# Fitting a nanobody to a helical face of ribonuclease P protein component 2

How can a binder cover a patch of nonpolar side chains while also accommodating the charges and backbone groups around it? Burying hydrocarbon is favorable, but a polar group that loses its water needs another partner. That is the problem posed by this site on ribonuclease P protein component 2 from a Candidatus Bathyarchaeota archaeon. All structures and binding effects here are computed rather than measured, and they may be mistaken.

Target sequence: MPVRGTGRRYLAISLDGGDAYSEQEVSDALYQAVRELFGYFGVSGLQPRLIEYDEETRKGIVRCSRSHTREMRAALALITEISNNDAAVRVTGASGTIKSLKANAASK

Starting nanobody, 119 residues: QVKLEESGGGLVQAGRSLRLSCAASEHLSSLKVAGWFRQAPGKERESVAVIIIAEDVISYADSVKGRFTISRDNAKKTLYLQMNSLKPEDTAVYYCAARSKGRIRWDSWGQGTQVTVSS

Modelled complex:
């Protein structure tokens, strides 16, 4: 049986702004945004993770705790730089599974 | 840059309550984020309670969930921290902070107010 109540949420993201950023830079910025806003205990609660990121299209998927989805969206919305260069992150979709998230993106 | 001034700190017995106030020089609706931090002697400053204004999102440190409540009065330009069931471990200097520019760092800080919880 799958683990009941995993409590995960997947957010499709798109990066706007000047530079091309590596997956590692985006991942570090995600972690730092949560830590700066909510502290180390916030990181434990939100459990932010960059699941995938395509450097060419600037699109990716962020996983977080389902119960903290609003906090995760807010942290992403407050990112204004990555590696000291201007950046902005838009959440373009949300779903309980990656499969559903990608299916929704394909229908648009 | 918004100016912040805390008040309401003091000495209080464990199990009792205290309310901190943070007067801001501008309307809170013009801020992106506001919150309360604390720093105990010999420890790093830590987040206590954060409100993301436009998103109406509130987050608490696990150590204070169910005991502390952040709130605001926009007409009075004031942020509050209601602290119930205080413990000696809550002893710290409490700081009000704000983020007004959308940078990744908090850019406005109060001078701090001491809260001391006696057992």
């Amino acid at each position: 049986m799958p683990v009941r109540g995993t409590g995960r949420r997947y957010l499709a993201i798109s990066l706007d702004g000047g530079d091309a950023y590596s997956e590692q830079e985006v991942s570090d910025a995600l972690y730092q945004a949560v830590r700066e806003l909510f502290g180390y205990f916030g990181v434990s609660g939100l459990q932010p993770r960059l699941i995938e990121y395509d450097e060419e299209t600037r699109k990716g998927i962020v996983r977080c705790s389902r119960s903290h989805t609003r906090e995760m969206r807010a942290a992403l919305a407050l990112i204004t730089e990555i590696s000291n260069n201007d950046a902005a992150v838009r959440v373009t979709g949300a779903s309980g599974t990656i499969k559903s998230l990608k299916a929704n993106a394909a229908s648009k | 840059q918004v100016k912040l001034e805390e008040s309401g700190g003091g000495l209080v017995q464990a199990g009792r309550s205290l309310r901190l106030s943070c007067a801001a020089s501008e309307h809170l609706s013009s801020l992106k984020v506001a919150g309360w931090f604390r720093q105990a002697p010999g420890k790093e400053r830590e987040s206590v309670a954060v409100i993301i204004i436009a998103e109406d999102v509130i987050s608490y440190a696990d150590s204070v969930k169910g005991r502390f409540t952040i709130s605001r009065d926009n007409a009075k330009k004031t942020l509050y921290l209601q602290m119930n069931s205080l413990k000696p471990e809550d002893t710290a200097v409490y700081y009000c902070a704000a983020r007004s520019k959308g940078r990744i760092r908090w850019d406005s800080w109060g001078q701090g107010t001491q809260v001391t919880v006696s057992s």

Numbering is sequential along each chain and follows no antibody scheme. At the start, the binder's CDR2 loop covers target Leu37, Phe38, Ala74 and Leu78 and reaches Arg70 and Glu71. CDR1 adds contact with both leucines, while CDR3 makes polar contacts with target Glu36, Leu78, Thr80 and Glu81.

Every substitution is in the binder. Each trial is compared with the baseline, meaning the best design so far.

## The CDR3 and CDR2 contacts

Trial 1. What does p.Gly102Pro do in CDR3?

Prediction: Binding is essentially unchanged, and the baseline stays. Gly102 makes a backbone hydrogen bond to target Thr80, whereas proline, with its restricted backbone and no amide hydrogen, only grazes that residue. Binder Val33 and Arg99 lose contact with target Leu78, while binder Glu46 gains contact with target Phe41. These changes may roughly cancel.

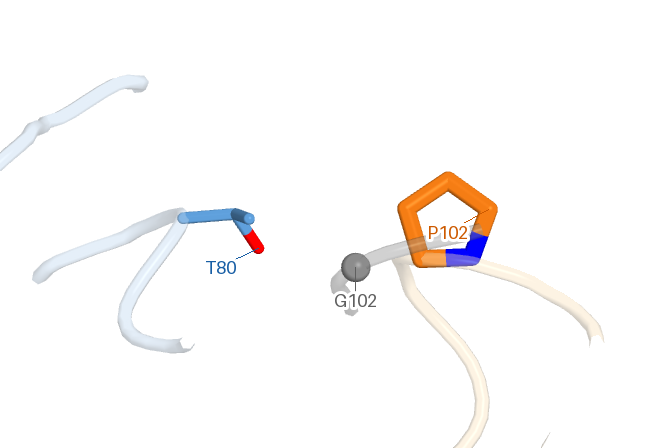
The p.Gly102Pro substitution beside target Thr80, with the old side chain gray, the new one orange and target residues blue, as in all close-ups. The close-ups each come from a single predicted structure, whose polar contacts are dashed; only those that persist from model to model count as bonds in the text.

Trial 2. How does p.Ser59Arg fare in CDR2?

Prediction: The variant binds more weakly and is set aside. Ser59 rests against target Phe38, but with arginine the complex cannot be modelled reliably. A long, charged side chain may be hard to fit where a small one meets an aromatic ring.

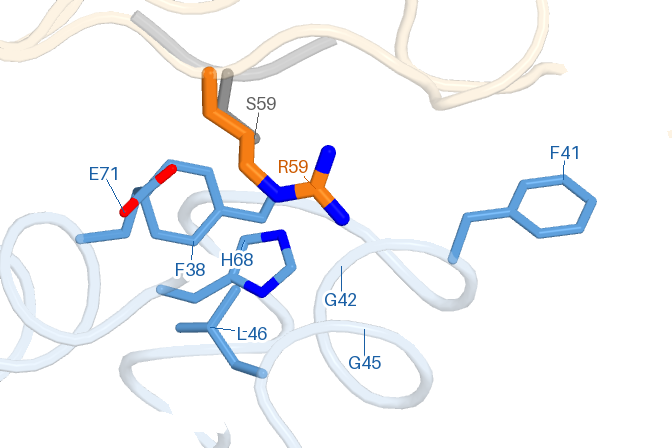
The p.Ser59Arg substitution, with target residues including Phe38, Phe41 and Glu71.

Trial 3. What follows from exchanging one CDR3 aromatic for another, p.Trp106Tyr?

Prediction: Binding is stronger, and this becomes the baseline. Trp106 hydrogen-bonds to the backbone of target Glu36. Tyr106 bonds to the backbone of Leu37 instead and also lies against that residue, apparently meeting a polar and a nonpolar need at once. Binder Ser47 gains a contact and a backbone hydrogen bond with target Phe38, and binder Glu46 meets target Phe41, although binder Val33 and Arg99 draw away from target Leu78.

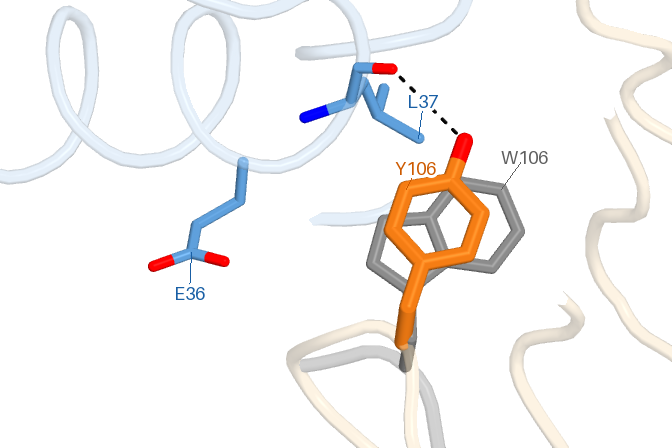
The p.Trp106Tyr substitution beside target Glu36 and Leu37.

Trial 4. What is the effect of p.Val57Ala in CDR2?

Prediction: The effect is strongly negative, so valine stays. Val57 leans against target Arg70, whose side chain offers a stretch of hydrocarbon as well as a charge. The alanine variant has no dependable binding arrangement, which suggests that valine's two methyl groups provide needed support.

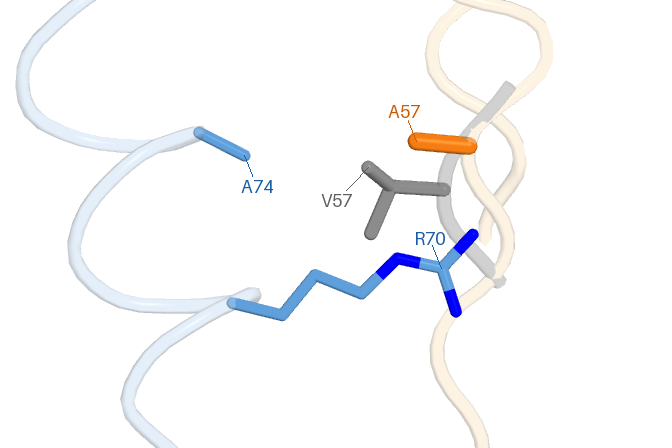
The p.Val57Ala substitution beside target Arg70 and Ala74.

Trial 5. What happens when p.Tyr106Phe removes a hydroxyl?

Prediction: Binding is reduced, and tyrosine is kept. Phenylalanine retains the ring but has no side-chain group to bond to the backbone of target Leu37. Its placement is uncertain, so the hydroxyl's importance is an inference, though the two residues differ in nothing else.

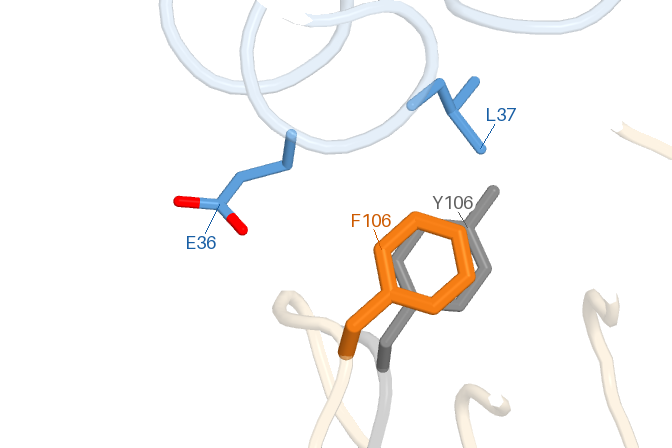
The p.Tyr106Phe substitution beside target Glu36 and Leu37.

Trial 6. And what of p.Tyr106Gln, a polar side chain with no ring?

Prediction: This is a much poorer binder and is dropped. Glutamine can donate hydrogen bonds, but it is shorter and more flexible than tyrosine and offers target Leu37 less nonpolar surface. No reliable complex emerges, so hydrogen-bonding ability alone seems insufficient.

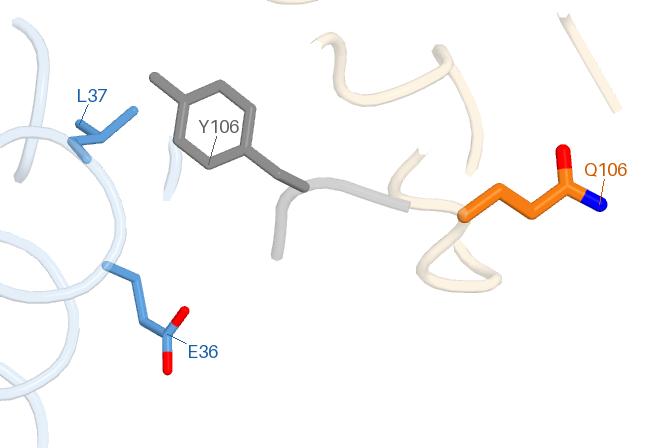
The p.Tyr106Gln variant laid onto the earlier design's pose, with target Glu36 and Leu37.

## The loop margins and the surface around target Leu37

Trial 7. How does p.Arg103Ser in CDR3 affect binding?

Prediction: Binding is improved, and Ser103 joins the baseline. Arg103 forms a salt bridge with target Glu81 in the starting design, but once Tyr106 is present it has no lasting contact with the target. Serine has none either, so the contacts do not explain the gain.

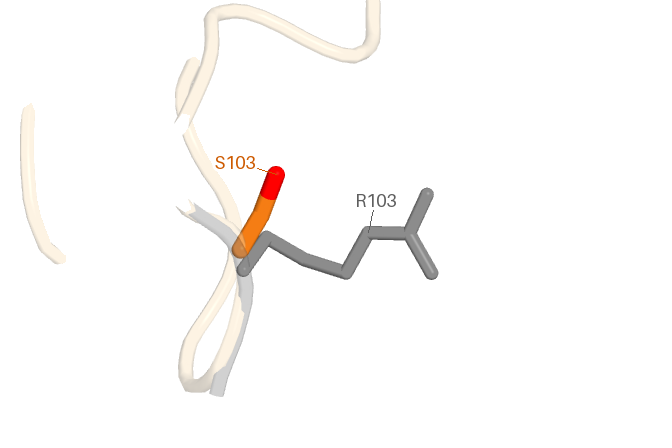
The p.Arg103Ser substitution, with no target residue near enough to be drawn.

Trial 8. What comes of p.Ala54Ile + p.Ile58Leu, both in CDR2?

Prediction: Binding is about the same, and neither substitution is carried forward from this trial. Ile54 reaches target Leu78, which alanine does not, while Leu58 gives up the faint contact between Ile58 and target Glu71. An added nonpolar contact does not guarantee a net gain.

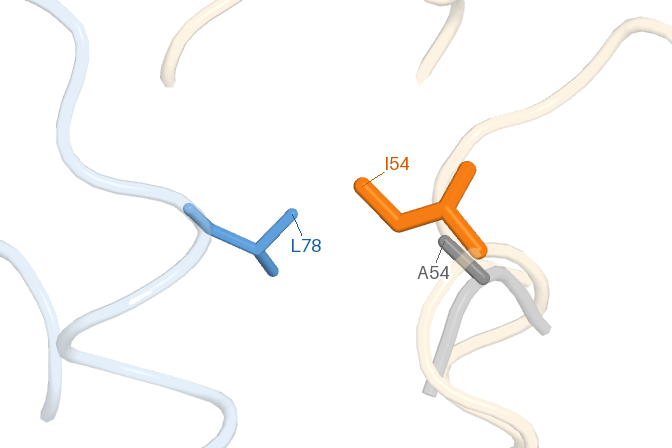
The p.Ala54Ile substitution beside target Leu78.

Trial 9. Where does p.Arg99Gln in CDR3 leave the design?

Prediction: Binding is weaker, so arginine stays. Arg99 brushes target Leu37 and Leu78, whereas the shorter glutamine brushes Glu36 and Leu37. Binder Ile104 also loses its contact with target Glu81. Reach toward Leu78 may matter, as may positive charge near acidic residues, but such light contacts leave the cause uncertain.

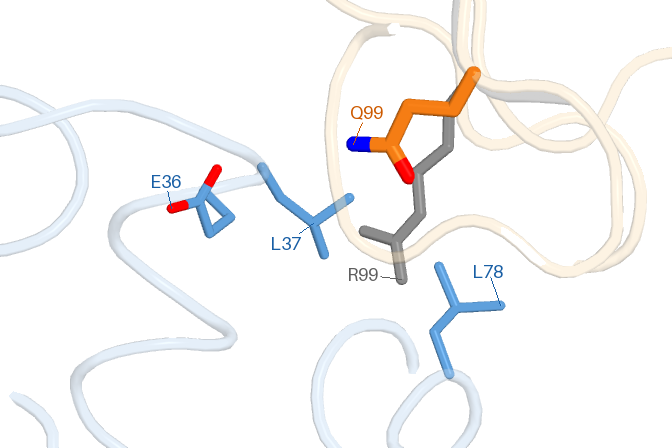
The p.Arg99Gln substitution with target Glu36, Leu37 and Leu78.

Trial 10. What does a small polar ring do in p.Tyr106His?

Prediction: Binding is greatly reduced, and the baseline holds. Tyr106 here lies against target Glu36 and Leu37 and bonds to the Leu37 backbone, while the histidine variant cannot be placed with confidence. Taken with tryptophan, phenylalanine and glutamine, this suggests a need for both a ring and a donor at the particular distance tyrosine provides.

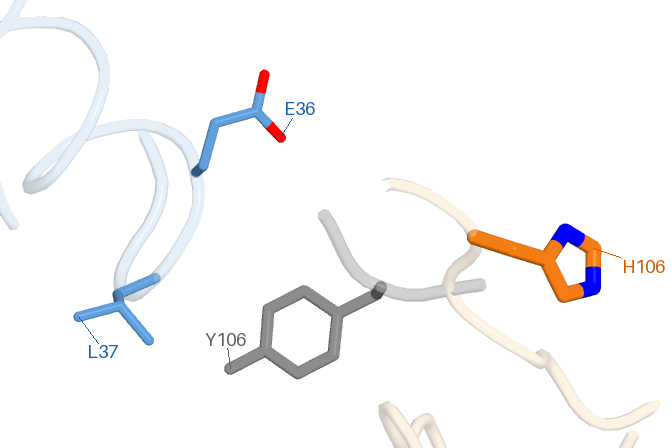
The p.Tyr106His variant laid onto the earlier design's pose, with target Glu36 and Leu37.

Trial 11. How does the CDR2 pair p.Ile58Thr + p.Ser59Asp perform?

Prediction: The variant binds far more weakly and is discarded. In the baseline, Ser59 contacts target Phe38 and Glu71 and hydrogen-bonds to Glu71, which Ile58 just touches. The variant docks differently, with Thr58 skimming target Leu37 and Asp59 against Leu37, close to the like charge of target Glu36. Aspartate would also be a poor partner for Glu71 in the old arrangement. Repulsion is a plausible cause, but the two substitutions are not separated.

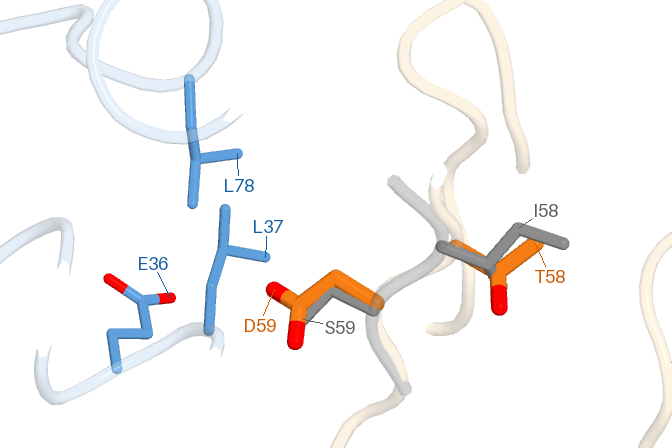
The p.Ile58Thr + p.Ser59Asp substitutions, with the old binder laid onto the new pose and target Glu36, Leu37 and Leu78 drawn.

Trial 12. What results from two larger side chains, p.Val33Tyr + p.Glu55Trp?

Prediction: Binding is much weaker, and both are left behind. Val33 in CDR1 sits against target Leu37, and Glu55 in CDR2 lies over target Ala74 and Ala77. The variant has no trustworthy docked structure. Crowding is a reasonable guess, though either ring, or both, could be responsible.

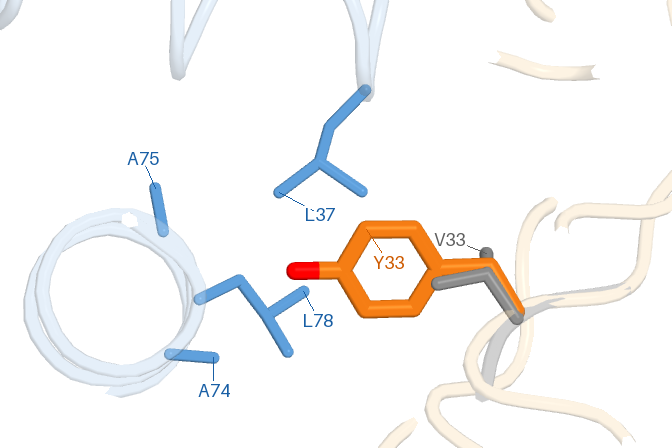
The p.Val33Tyr substitution laid onto the earlier design's pose, with target Leu37, Ala74, Ala75 and Leu78.

Trial 13. What does removing a CDR2 charge with p.Asp56Gln do?

Prediction: The effect is neutral, and aspartate remains. Both residues make a backbone hydrogen bond to target Arg70. A bond made through the main chain can survive a change of side chain, which probably explains the tolerance.

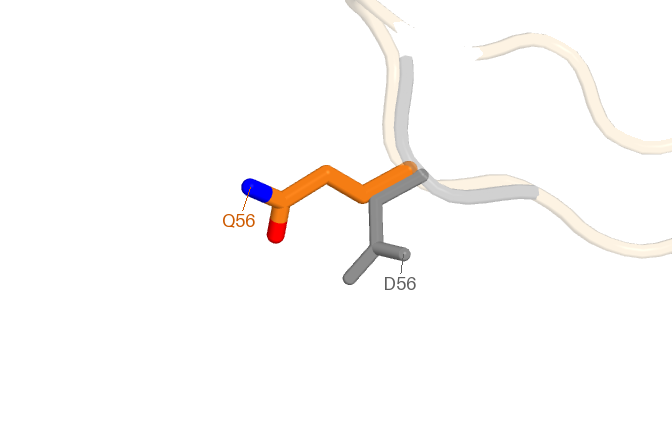
The p.Asp56Gln substitution, with no target residue within drawing range.

## The patch around target Leu78

Trial 14. What is the combined effect of p.Val33Ala + p.Ile52Val + p.Ile58Leu + p.Arg99Trp?

Prediction: The variant binds more tightly, and all four enter the baseline. Trp99 lies against target Glu36, Leu37 and Leu78, where arginine only skims the leucines. Ala33 has a lighter contact with Leu37 than valine does. Val52 keeps target Leu37 and Ala74 but, in this model, loses isoleucine's contacts with Phe38 and Leu78. Leu58, like isoleucine, just reaches target Glu71. The smaller residues may make room for the broad indole ring, but this trial cannot credit any one substitution.

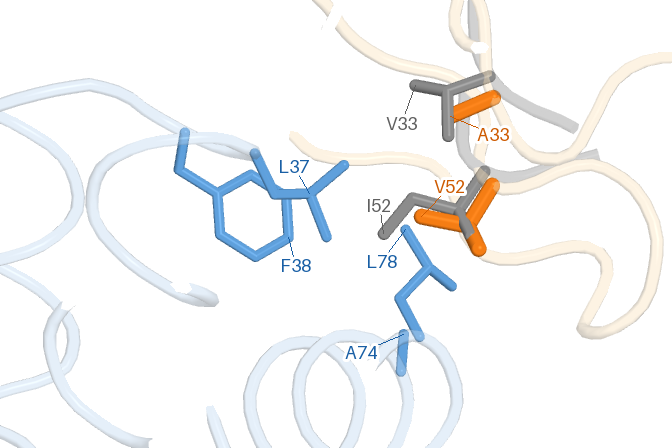
The p.Ile52Val and p.Val33Ala substitutions with target Leu37, Phe38, Ala74 and Leu78.

Trial 15. How does p.Lys32His + p.Ala54Ile fare on this baseline?

Prediction: This is a better binder, and both substitutions are kept. His32 in CDR1 contacts target Leu78, as lysine does. Ile54 covers target Ala77 and Leu78, nonpolar surface that alanine leaves untouched, and the backbone hydrogen bond from binder Gly102 to target Thr80 returns. Ile54 brings no net gain in trial 8, so the difference could lie in His32, the reshaped surroundings, or both.

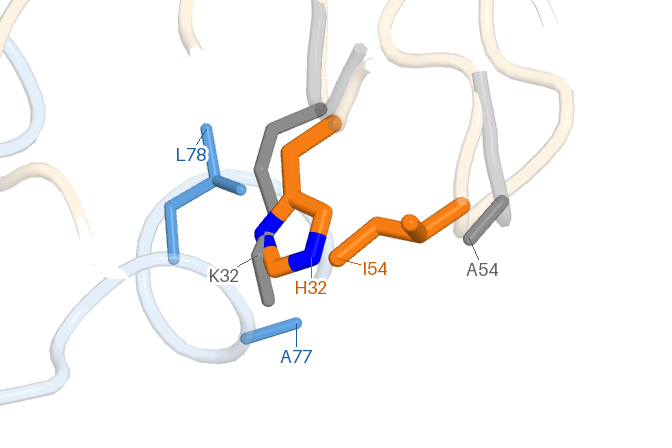
The p.Lys32His + p.Ala54Ile substitutions beside target Ala77 and Leu78.

Trial 16. What happens with p.Trp99Tyr?

Prediction: The effect is negative, so tryptophan stays. Trp99 spans target Glu36, Leu37 and Leu78, while tyrosine keeps only Leu37. Binder Ile54 also loses target Ala77, and the bond from binder Gly102 to target Thr80 disappears. The larger ring seems to help seat its neighbors.

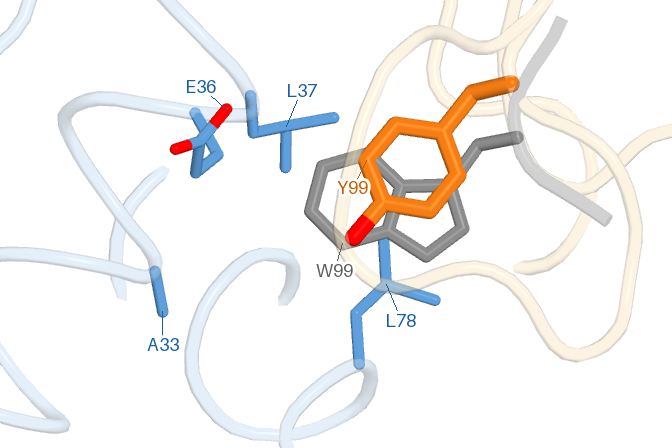
The p.Trp99Tyr substitution with target Ala33, Glu36, Leu37 and Leu78.

Trial 17. How does p.Trp99Phe compare with the baseline?

Prediction: Binding is weaker, and Trp99 is retained. Phenylalanine also contacts only target Leu37, with the same losses at binder Ile54 and Gly102. Since single rings fall short with or without a hydroxyl, the breadth of the indole is the likelier explanation.

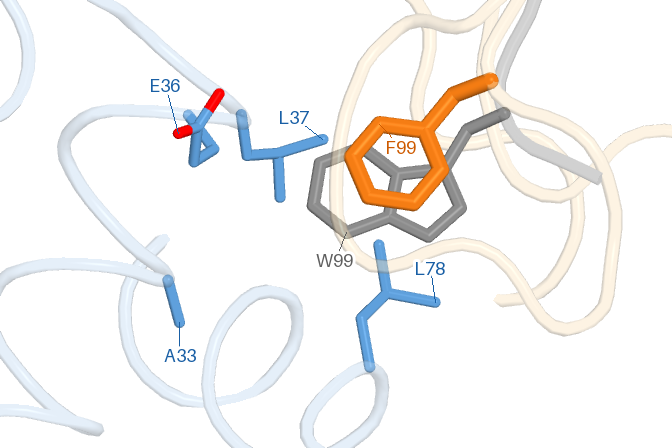
The p.Trp99Phe substitution with target Ala33, Glu36, Leu37 and Leu78.

## What this target wants from a binder

The best design comes from trial 15. It is predicted to bind far more tightly than the start, with a confidently modelled interface, and carries p.Lys32His + p.Val33Ala + p.Ile52Val + p.Ala54Ile + p.Ile58Leu + p.Arg99Trp + p.Arg103Ser + p.Trp106Tyr.

Final sequence: QVKLEESGGGLVQAGRSLRLSCAASEHLSSLHAAGWFRQAPGKERESVAVIVIIEDVLSYADSVKGRFTISRDNAKKTLYLQMNSLKPEDTAVYYCAAWSKGSIRYDSWGQGTQVTVSS

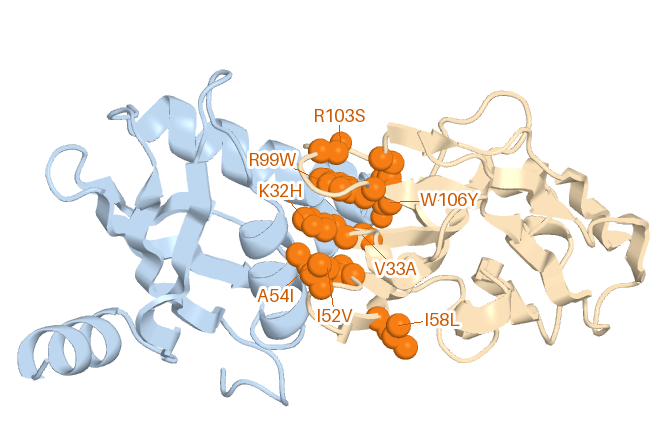
The whole final complex, with the target pale blue, the binder pale orange and side chains that differ from the start shown as orange spheres.

The predictions favor close coverage of target Leu37, Phe38, Ala74, Ala77 and Leu78. Two binder aromatics have distinct roles: position 99 prefers tryptophan, broad enough to span both leucines, and position 106 prefers tyrosine, with a ring against Leu37 and a hydroxyl for its backbone.

Around them, the favored design uses aliphatic Val50, Val52 and Ile54, small Ala33, and His32 against target Leu78, although the changes among these are tested only in groups. Position 57 prefers valine to alanine beside target Arg70, and small, neutral Ser59 suits the space by target Phe38 and Glu71. At the rim, binder Asp56 and Gly102 make backbone hydrogen bonds and tolerate the replacements tried, binder Arg105 forms a salt bridge with target Glu36, and position 103 does better with serine than arginine.

The predictions argue against shrinking position 57, replacing Tyr106, or putting a single ring at 99. They also disfavor arginine at 59, aspartate there together with Thr58, and large aromatics at 33 and 55 together.